# Nanobody edits against an Actinomycetes nucleotidyltransferase domain-containing protein

The target is a nucleotidyltransferase domain-containing protein from Actinomycetes.

Target sequence: MTSRPMVGVGMPAALHLEAFGREIDAAFGHLPYLVGTAAVGKQWRDVDVRLILPDEEFDTLFPAVDPEQPDGRWGLLCAALSELARQRTGLPVDFQIQRMSVANDRYPGPRLALGIHDRNGQ

Starting nanobody, numbered sequentially rather than by an antibody scheme: QWQLVESGGGLVQAGGSLRLSCTASGFTFDPLVIGWYRQTAGNEREWVAFILLGSATIYADSVKGRFTISRDNAKNTVYLQMNSLKPEDTAVYYCAALSRGVRGTSWGQGTPVTVSS

Predicted starting complex, target first:
């Protein structure tokens, strides 16, 4: 139990969250991170999960011209992936794809990589 | 650099059905995300149904049980089968896709759907 990234997330949801992380890694080539309140304690309303991409990779997916549009291709994708995460885990996941430089400024606290543990949490 | 073309919209009576198609061209069809969103007369945009990460499907609560998303890889096409249509489903339906290794996300031009009561 103490060797697992279980700070604010219980079983079996934690195993499902790890599996979701591996699914994201297979698709995007990067593991996502658990951040925010659920990364440090049990008092949370949302489970914040972030796919942090190197700035160049992020900008390839979301060129600067597109971030000025109010509909936000970014926002639609994040909402869709949040719903997938919720279906996979049963948790109220807030999934976002972020530039590394922005994420480093915004989330200075602990980050728990999702998808590095096997099925037993080791 | 790649194009998405929607088709299949039109006028239909409440309770009826339509099938929307989204065909991709101009690249190898291997999207990380492909599916549908809609924009209503009030300019609200909402996601409707998506195929994510190659195979997983999601549906908005408002369409679960009535709409089915499917994919035909041989035709580079994604379908939205819309059954039991309601006037509230009246919107312009857009196809959207994201592919790794292709610059930017792609959006279709939209196909209008009108459901009369």
């Amino acid at each position: 139990m103490t060797s697992r990234p279980m700070v604010g997330v219980g079983m079996p949801a934690a195993l499902h969250l790890e599996a979701f992380g591996r699914e994201i890694d297979a698709a995007f080539g990067h593991l996502p991170y658990l951040v925010g309140t659920a990364a440090v304690g049990k008092q949370w309303r949302d489970v914040d999960v972030r796919l942090i991409l190197p700035d160049e990779e992020f900008d390839t997916l979301f060129p600067a011209v597109d971030p000025e549009q109010p509909d936000g291709r970014w926002g639609l994708l994040c909402a869709a992936l949040s719903e997938l995460a919720r279906q996979r885990t049963g948790l109220p996941v807030d999934f976002q794809i972020q530039r590394m430089s922005v994420a480093n400024d915004r989330y200075p606290g602990p980050r728990l990589a999702l998808g590095i543990h096997d099925r037993n949490g080791q | 650099q790649w194009q998405l073309v929607e088709s299949g919209g039109g006028l239909v009576q409440a309770g009826g059905s339509l099938r929307l198609s989204c065909t991709a061209s101009g690249f190898t069809f291997d999207p990380l995300v492909i599916g549908w969103y809609r924009q209503t007369a009030g300019n609200e945009r909402e996601w409707v149904a998506f195929i994510l990460l190659g195979s997983a499907t999601i549906y908005a609560d408002s369409v679960k049980g009535r709409f089915t998303i499917s994919r035909d890889n041989a035709k580079n096409t994604v379908y939205l089968q819309m059954n039991s249509l309601k006037p509230e489903d009246t919107a312009v339906y857009y196809c959207a896709a994201l592919s790794r290794g292709v610059r930017g996300t792609s959006w279709g031009q939209g196909t209008p759907v009108t459901v009369s009561s």

Every structure and every effect on binding described here is computed, not measured.

## Mutant 1: R100W and T105H

With R100W and T105H in CDR3, the modelled complex seems about as tightly bound as the start. The tryptophan gives up arginine's hydrogen bond to the target's A27 backbone, but keeps target F28 and reaches E57 and L61. The histidine loses threonine's hydrogen bonds to target R73, while binder G104 gains one to that residue and binder K64 pairs with target E83. Gains and losses may cancel, and neither edit is kept.

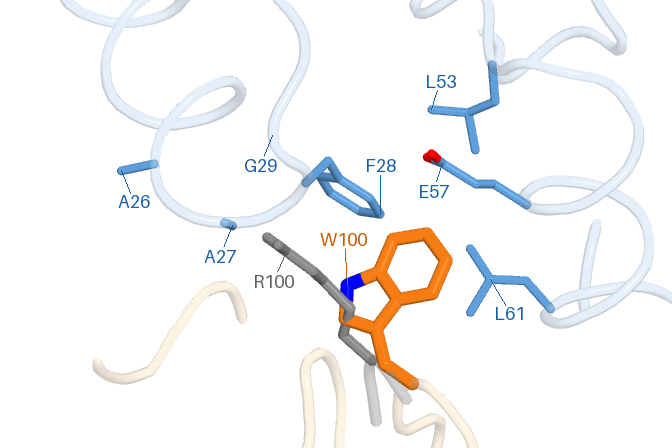
R100W near target A27, F28, E57 and L61, with the old side chain gray, the new one orange and target residues blue. Only one of the repeated predictions is pictured each time, with dashes for its possible hydrogen bonds; the text counts only contacts that most of the models share.

## Mutant 2: I58A and L98F

Should I58A in CDR2 and L98F in CDR3 be adopted, the target is expected to be held more weakly. In the start, binder I58 lies against target A80, E83 and L84, and binder L98 against target L61 and L77. The mutant cannot be placed reliably. Alanine probably covers less of the helix, but this pair does not separate the two effects.

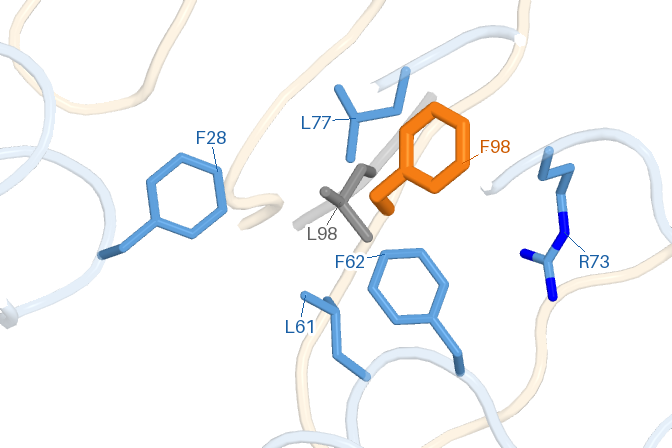
L98F among target F28, L61, F62, R73 and L77.

## Mutant 3: L52Y

Benchmarked against the start, still the best design so far, L52Y ranks far lower for predicted binding. This CDR2 leucine sits on a nonpolar helical patch made of target A80, L81 and L84. No dependable arrangement emerges with tyrosine, whose rigid ring and hydroxyl may fit poorly there.

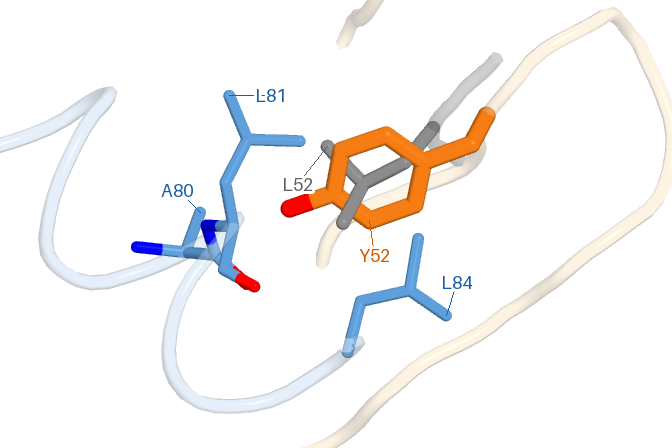
L52Y laid onto the earlier pose, beside target A80, L81 and L84.

## Mutant 4: T105D

If T105D is introduced into CDR3, binding is predicted to improve. Threonine hydrogen-bonds to target R73, whereas aspartate rests against target P63, with no salt bridge to R73. Binder W47 gains contact with target A80 and binder L98 with target F62, though binder R100 loses its bond to target A27. The benefit may come from this resettling of the interface. T105D is carried forward.

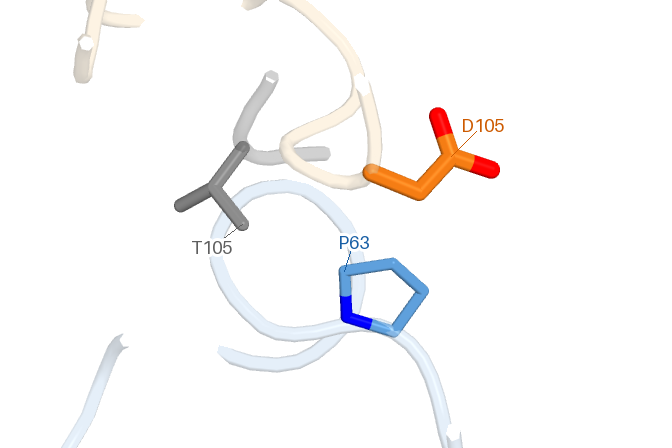
T105D beside target P63, with the old binder laid onto the new pose.

## Mutant 5: S99Y and G101T

With S99Y and G101T in CDR3, the computed complex seems more loosely bound than the T105D design. Tyrosine only grazes target L61, as serine does, and threonine loses glycine's faint contact with target T60 and L61. The added bulk buys no packing and may disturb the loop, so both edits are dropped.

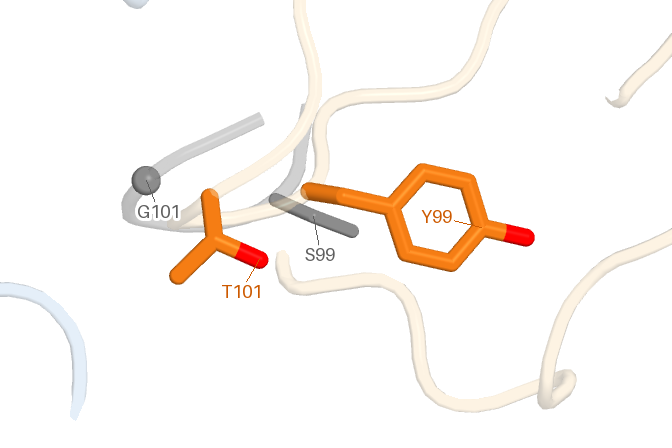
S99Y and G101T, with no target residue near enough to draw.

## Mutant 6: D105L

Should D105L be adopted, the predicted hold on the target becomes far weaker. The aspartate lies against target P63, while the leucine mutant has no trustworthy placement. Threonine, histidine and aspartate all appear in designs that fare better, which suggests this CDR3 position prefers a polar side chain. Aspartate stays.

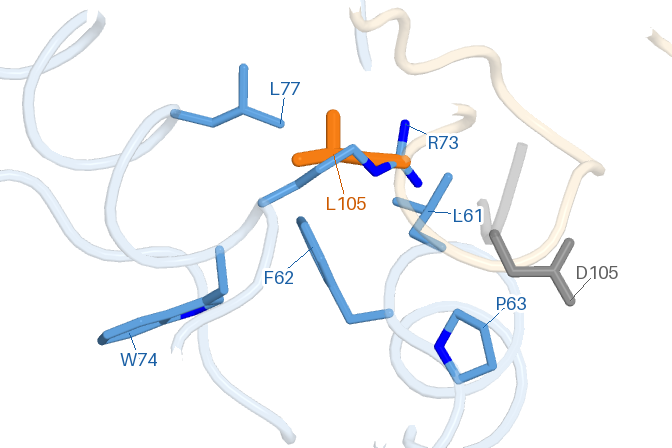
D105L laid onto the earlier pose, near target F62, P63, R73 and W74.

## Mutant 7: L53V and A56G

Compared with the best design so far, the CDR2 pair L53V and A56G ranks lower for predicted binding. Binder L53 reaches target E23, I24, L81 and L84, but the shorter valine meets only A27. Glycine also removes alanine's contact with target L84. Thinner nonpolar coverage is a plausible cause, though either edit could be responsible.

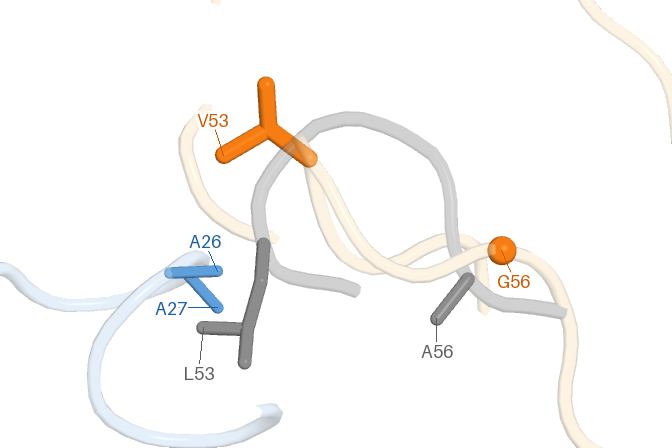
L53V and A56G near target A26 and A27, with the old binder laid onto the new pose.

## Mutant 8: S55G

If S55G goes into CDR2, binding is expected to improve. Neither residue makes a lasting target contact, and binder L52 even loses target A80 and L84, so the contacts do not explain the gain. Glycine may let the loop turn more comfortably. S55G joins T105D in the best design so far.

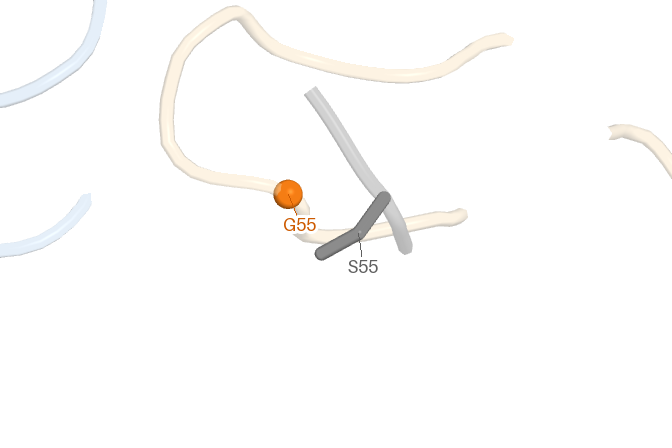
S55G, with no target residue within drawing range.

## Mutant 9: L98F

With L98F alone, the modelled complex seems about as tightly bound. The ring keeps leucine's contacts with target F62 and L77 and trades L61 for R73. Binder A97 gains a backbone hydrogen bond to target R73, while the backbone bond between binder G104 and target T60 disappears. It looks like an even exchange, and leucine is retained.

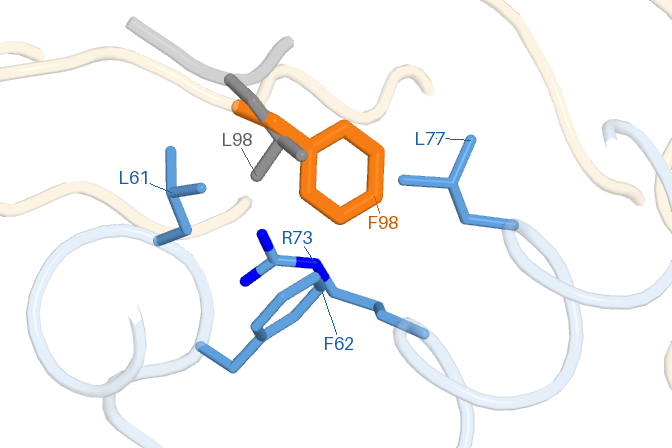
L98F beside target L61, F62, R73 and L77.

## Mutant 10: A56K and R103M

Should A56K in CDR2 and R103M in CDR3 be adopted, the target is predicted to be held far more weakly. Beforehand, binder A56 skims target E23, L84 and R88, and binder R103 leans on target P63. The mutant's placement is too uncertain to read new contacts. Crowding by lysine or the loss of arginine could each contribute.

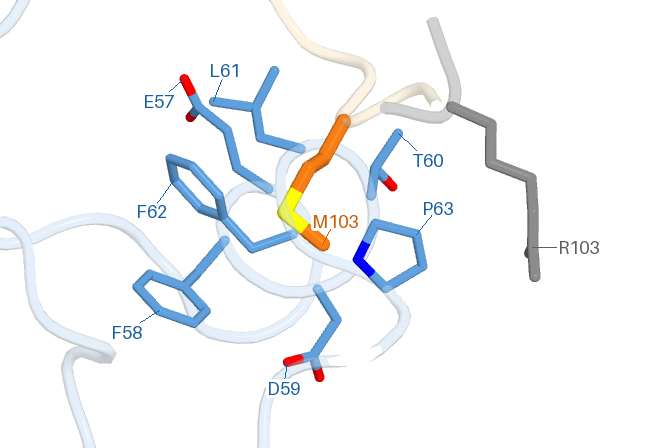
R103M laid onto the earlier pose, along target E57 through P63.

## Mutant 11: I58L

Against the best design so far, I58L ranks far lower for computed binding. Leucine keeps target L84 but shifts from E83 to A80. Over in CDR3, binder R103 leaves target P63 and binder G104 loses its bond to target T60. Moving one branch point in CDR2 may therefore alter how the whole nanobody sits.

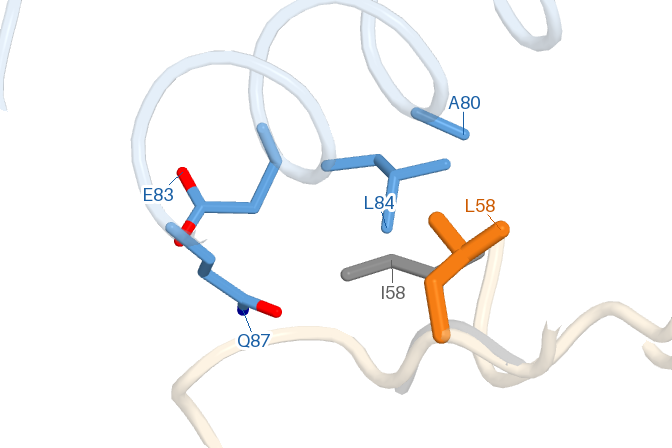
I58L beside target A80, E83, L84 and Q87.

## Mutant 12: R103M

If R103M is introduced by itself, binding is predicted to weaken greatly. Methionine does not keep arginine's contact with target P63, and two hydrogen bonds to the target backbone also go: binder R100 to F28 and binder G104 to T60. Arginine seems to help position CDR3. This edit could account for mutant 10, although that does not clear A56K.

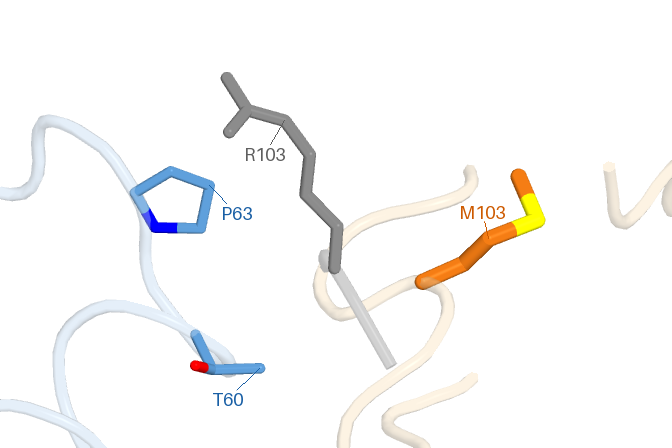
R103M near target T60 and P63.

## Mutant 13: V102S

With V102S in CDR3, the predicted complex seems more loosely bound. Valine brushes target T60 and L61, whereas serine has no persistent contact. Binder G104 again loses target T60, despite gains for binder L32 and A97 elsewhere. The branched valine may matter mainly for loop shape, and it stays.

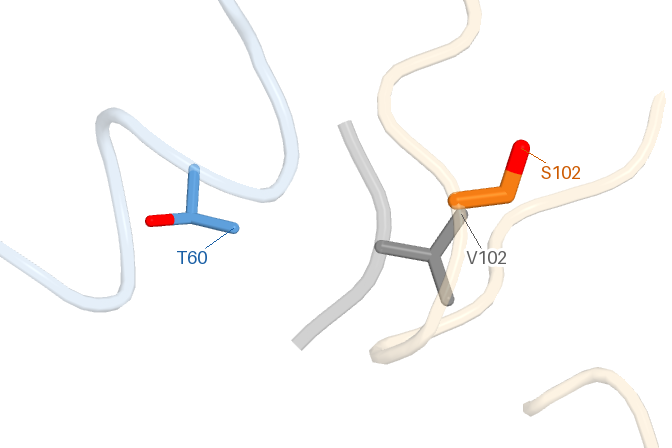
V102S next to target T60.

## Mutant 14: R103W

Should R103W be adopted, the expected grip on the target is far weaker. Tryptophan lies against target R73 instead of P63, and binder D105 forms a salt bridge with R73. Meanwhile binder L98 leaves target F62, and the bonds to the target's F28 and T60 backbones break. The new charge pair apparently cannot make up for these losses.

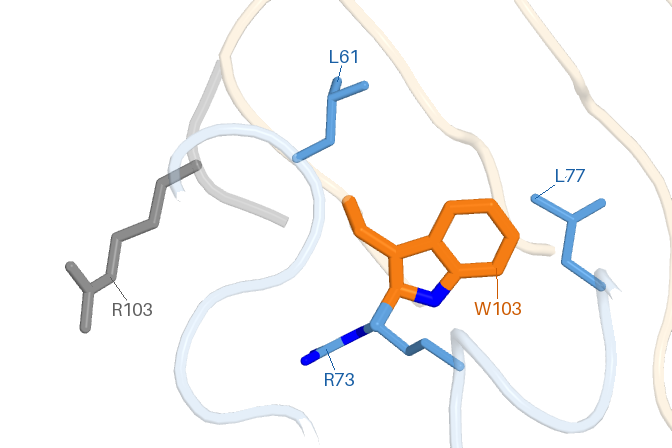
R103W near target L61, R73 and L77, with the old binder laid onto the new pose.

## Mutant 15: G101H

Set beside the best design so far, G101H ranks lower for predicted binding. Glycine just reaches target T60, histidine finds no stable partner, and binder G104 loses its bond to T60. Together with mutant 5, this suggests that CDR3 benefits from glycine's small size or backbone freedom here.

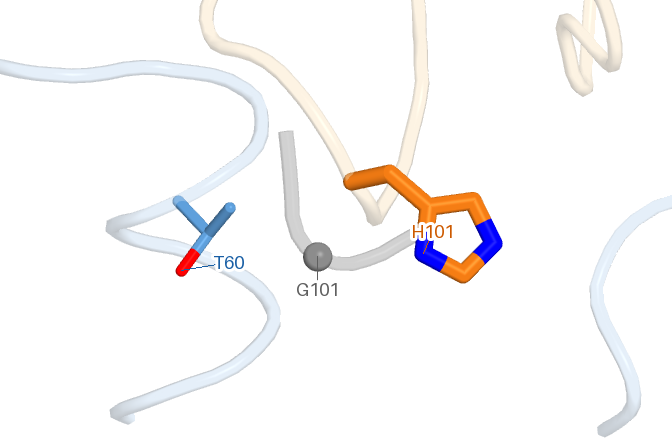
G101H next to target T60.

## Mutant 16: I34M and T57V

If I34M in CDR1 and T57V in CDR2 are introduced, modelled binding improves. Binder position 34 has no sustained target contact either way, and position 57 remains at the fringe of target L84. The contacts offer no explanation, though better packing within the nanobody is possible. Both edits are carried forward, and neither can be credited alone.

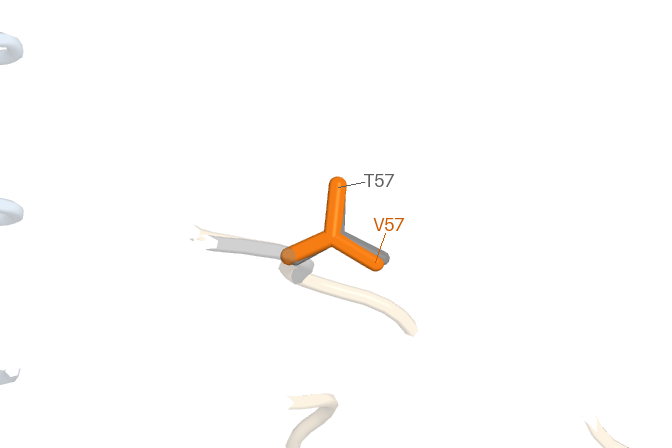
T57V, with no target residue close enough to show.

## Mutant 17: F50W and L53F

With F50W and L53F in CDR2, the computed complex seems far more loosely bound. The nanobody docks differently: position 50 moves from target A80 to P70, D71, G72 and G75, while position 53 loses target A27 and finds no replacement. One or both larger side chains probably cannot fit the earlier arrangement.

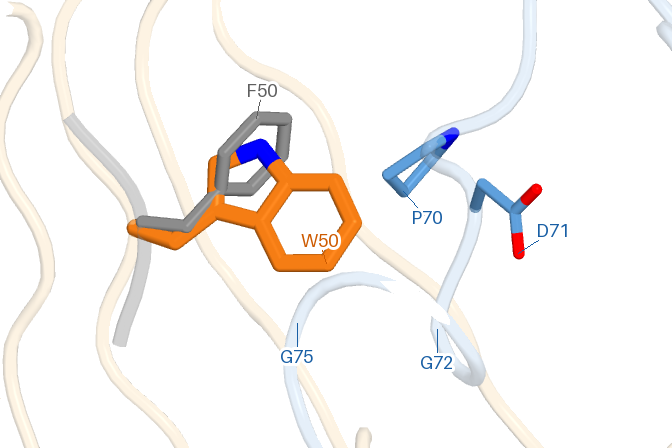
F50W near target P70, D71, G72 and G75, with the old binder laid onto the new pose.

## Mutant 18: I58L

Should I58L be added to the current best design, the target is predicted to be held more weakly. Leucine again trades target E83 for A80 while keeping L84, and this time binder L32 loses target F28. The penalty is smaller than in mutant 11, but both backgrounds point to a preference for isoleucine's shape.

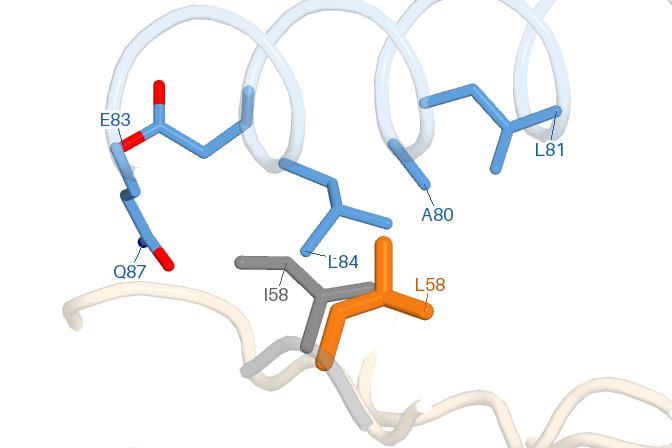
I58L among target A80, L81, E83, L84 and Q87.

## Mutant 19: L52S

Relative to the best design so far, L52S ranks far lower for predicted binding. Binder L52 now bridges target A27 and L81, and the serine mutant yields no reliable docking. With tyrosine also faring badly, this site seems to need a medium-sized nonpolar side chain.

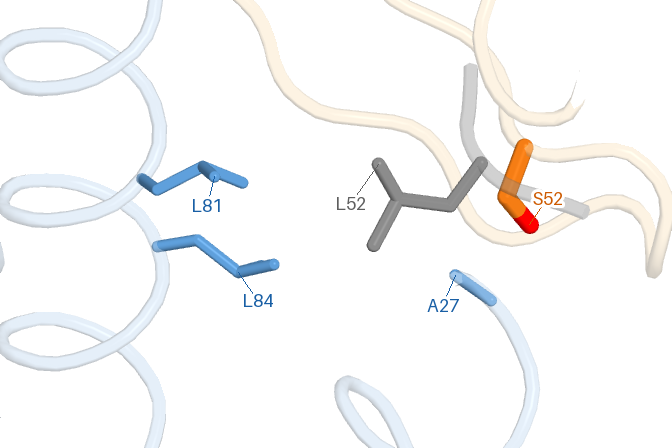
L52S laid onto the earlier pose, near target A27, L81 and L84.

## The overall best design

Mutant 16 is the best overall. It carries I34M, S55G, T57V and T105D, ranks far above the start for predicted binding, and has a confidently modelled interface.

Final sequence: QWQLVESGGGLVQAGGSLRLSCTASGFTFDPLVMGWYRQTAGNEREWVAFILLGGAVIYADSVKGRFTISRDNAKNTVYLQMNSLKPEDTAVYYCAALSRGVRGDSWGQGTPVTVSS

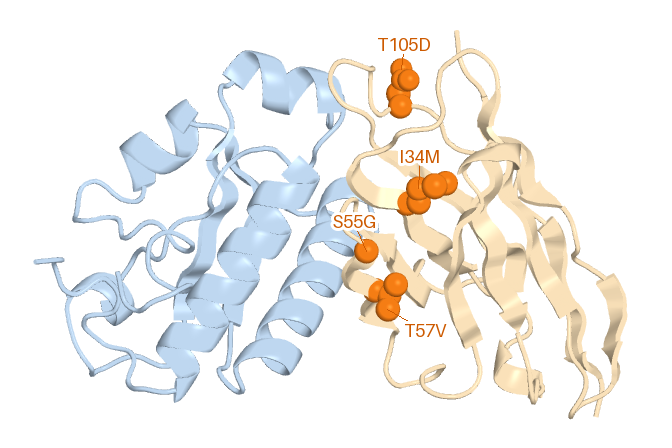
The whole final complex, with the target pale blue, the binder pale orange and side chains that differ from the start as orange spheres.

## What this target wants from a binder

The predictions favor closely fitted nonpolar side chains against the target's helices. Binder F50, L52, L53 and I58 cover target A27, A80, L81, E83 and L84, while binder L32 and V33 meet target F28. The framework contributes too, with Y37 and W47 on target L76 and W107 on target R73.

Along target T60 to P63, they favor a CDR3 with arginine at 103 and aspartate at 105, both against P63, and either leucine or phenylalanine at 98 against F62. Binder G104 hydrogen-bonds through its backbone to target T60 and R73. Losing the T60 bond often accompanies weaker predicted binding, although L98F tolerates it. At the margins, the predictions prefer glycine at binder 55 and 101, valine at 102, and M34 together with V57.

The edits they disfavor are tyrosine or serine at 52, leucine at 58 or 105, and methionine or tryptophan at 103. They also argue against enlarging 50 and 53 together, trimming 53 and 56 together, or adding bulk at 101.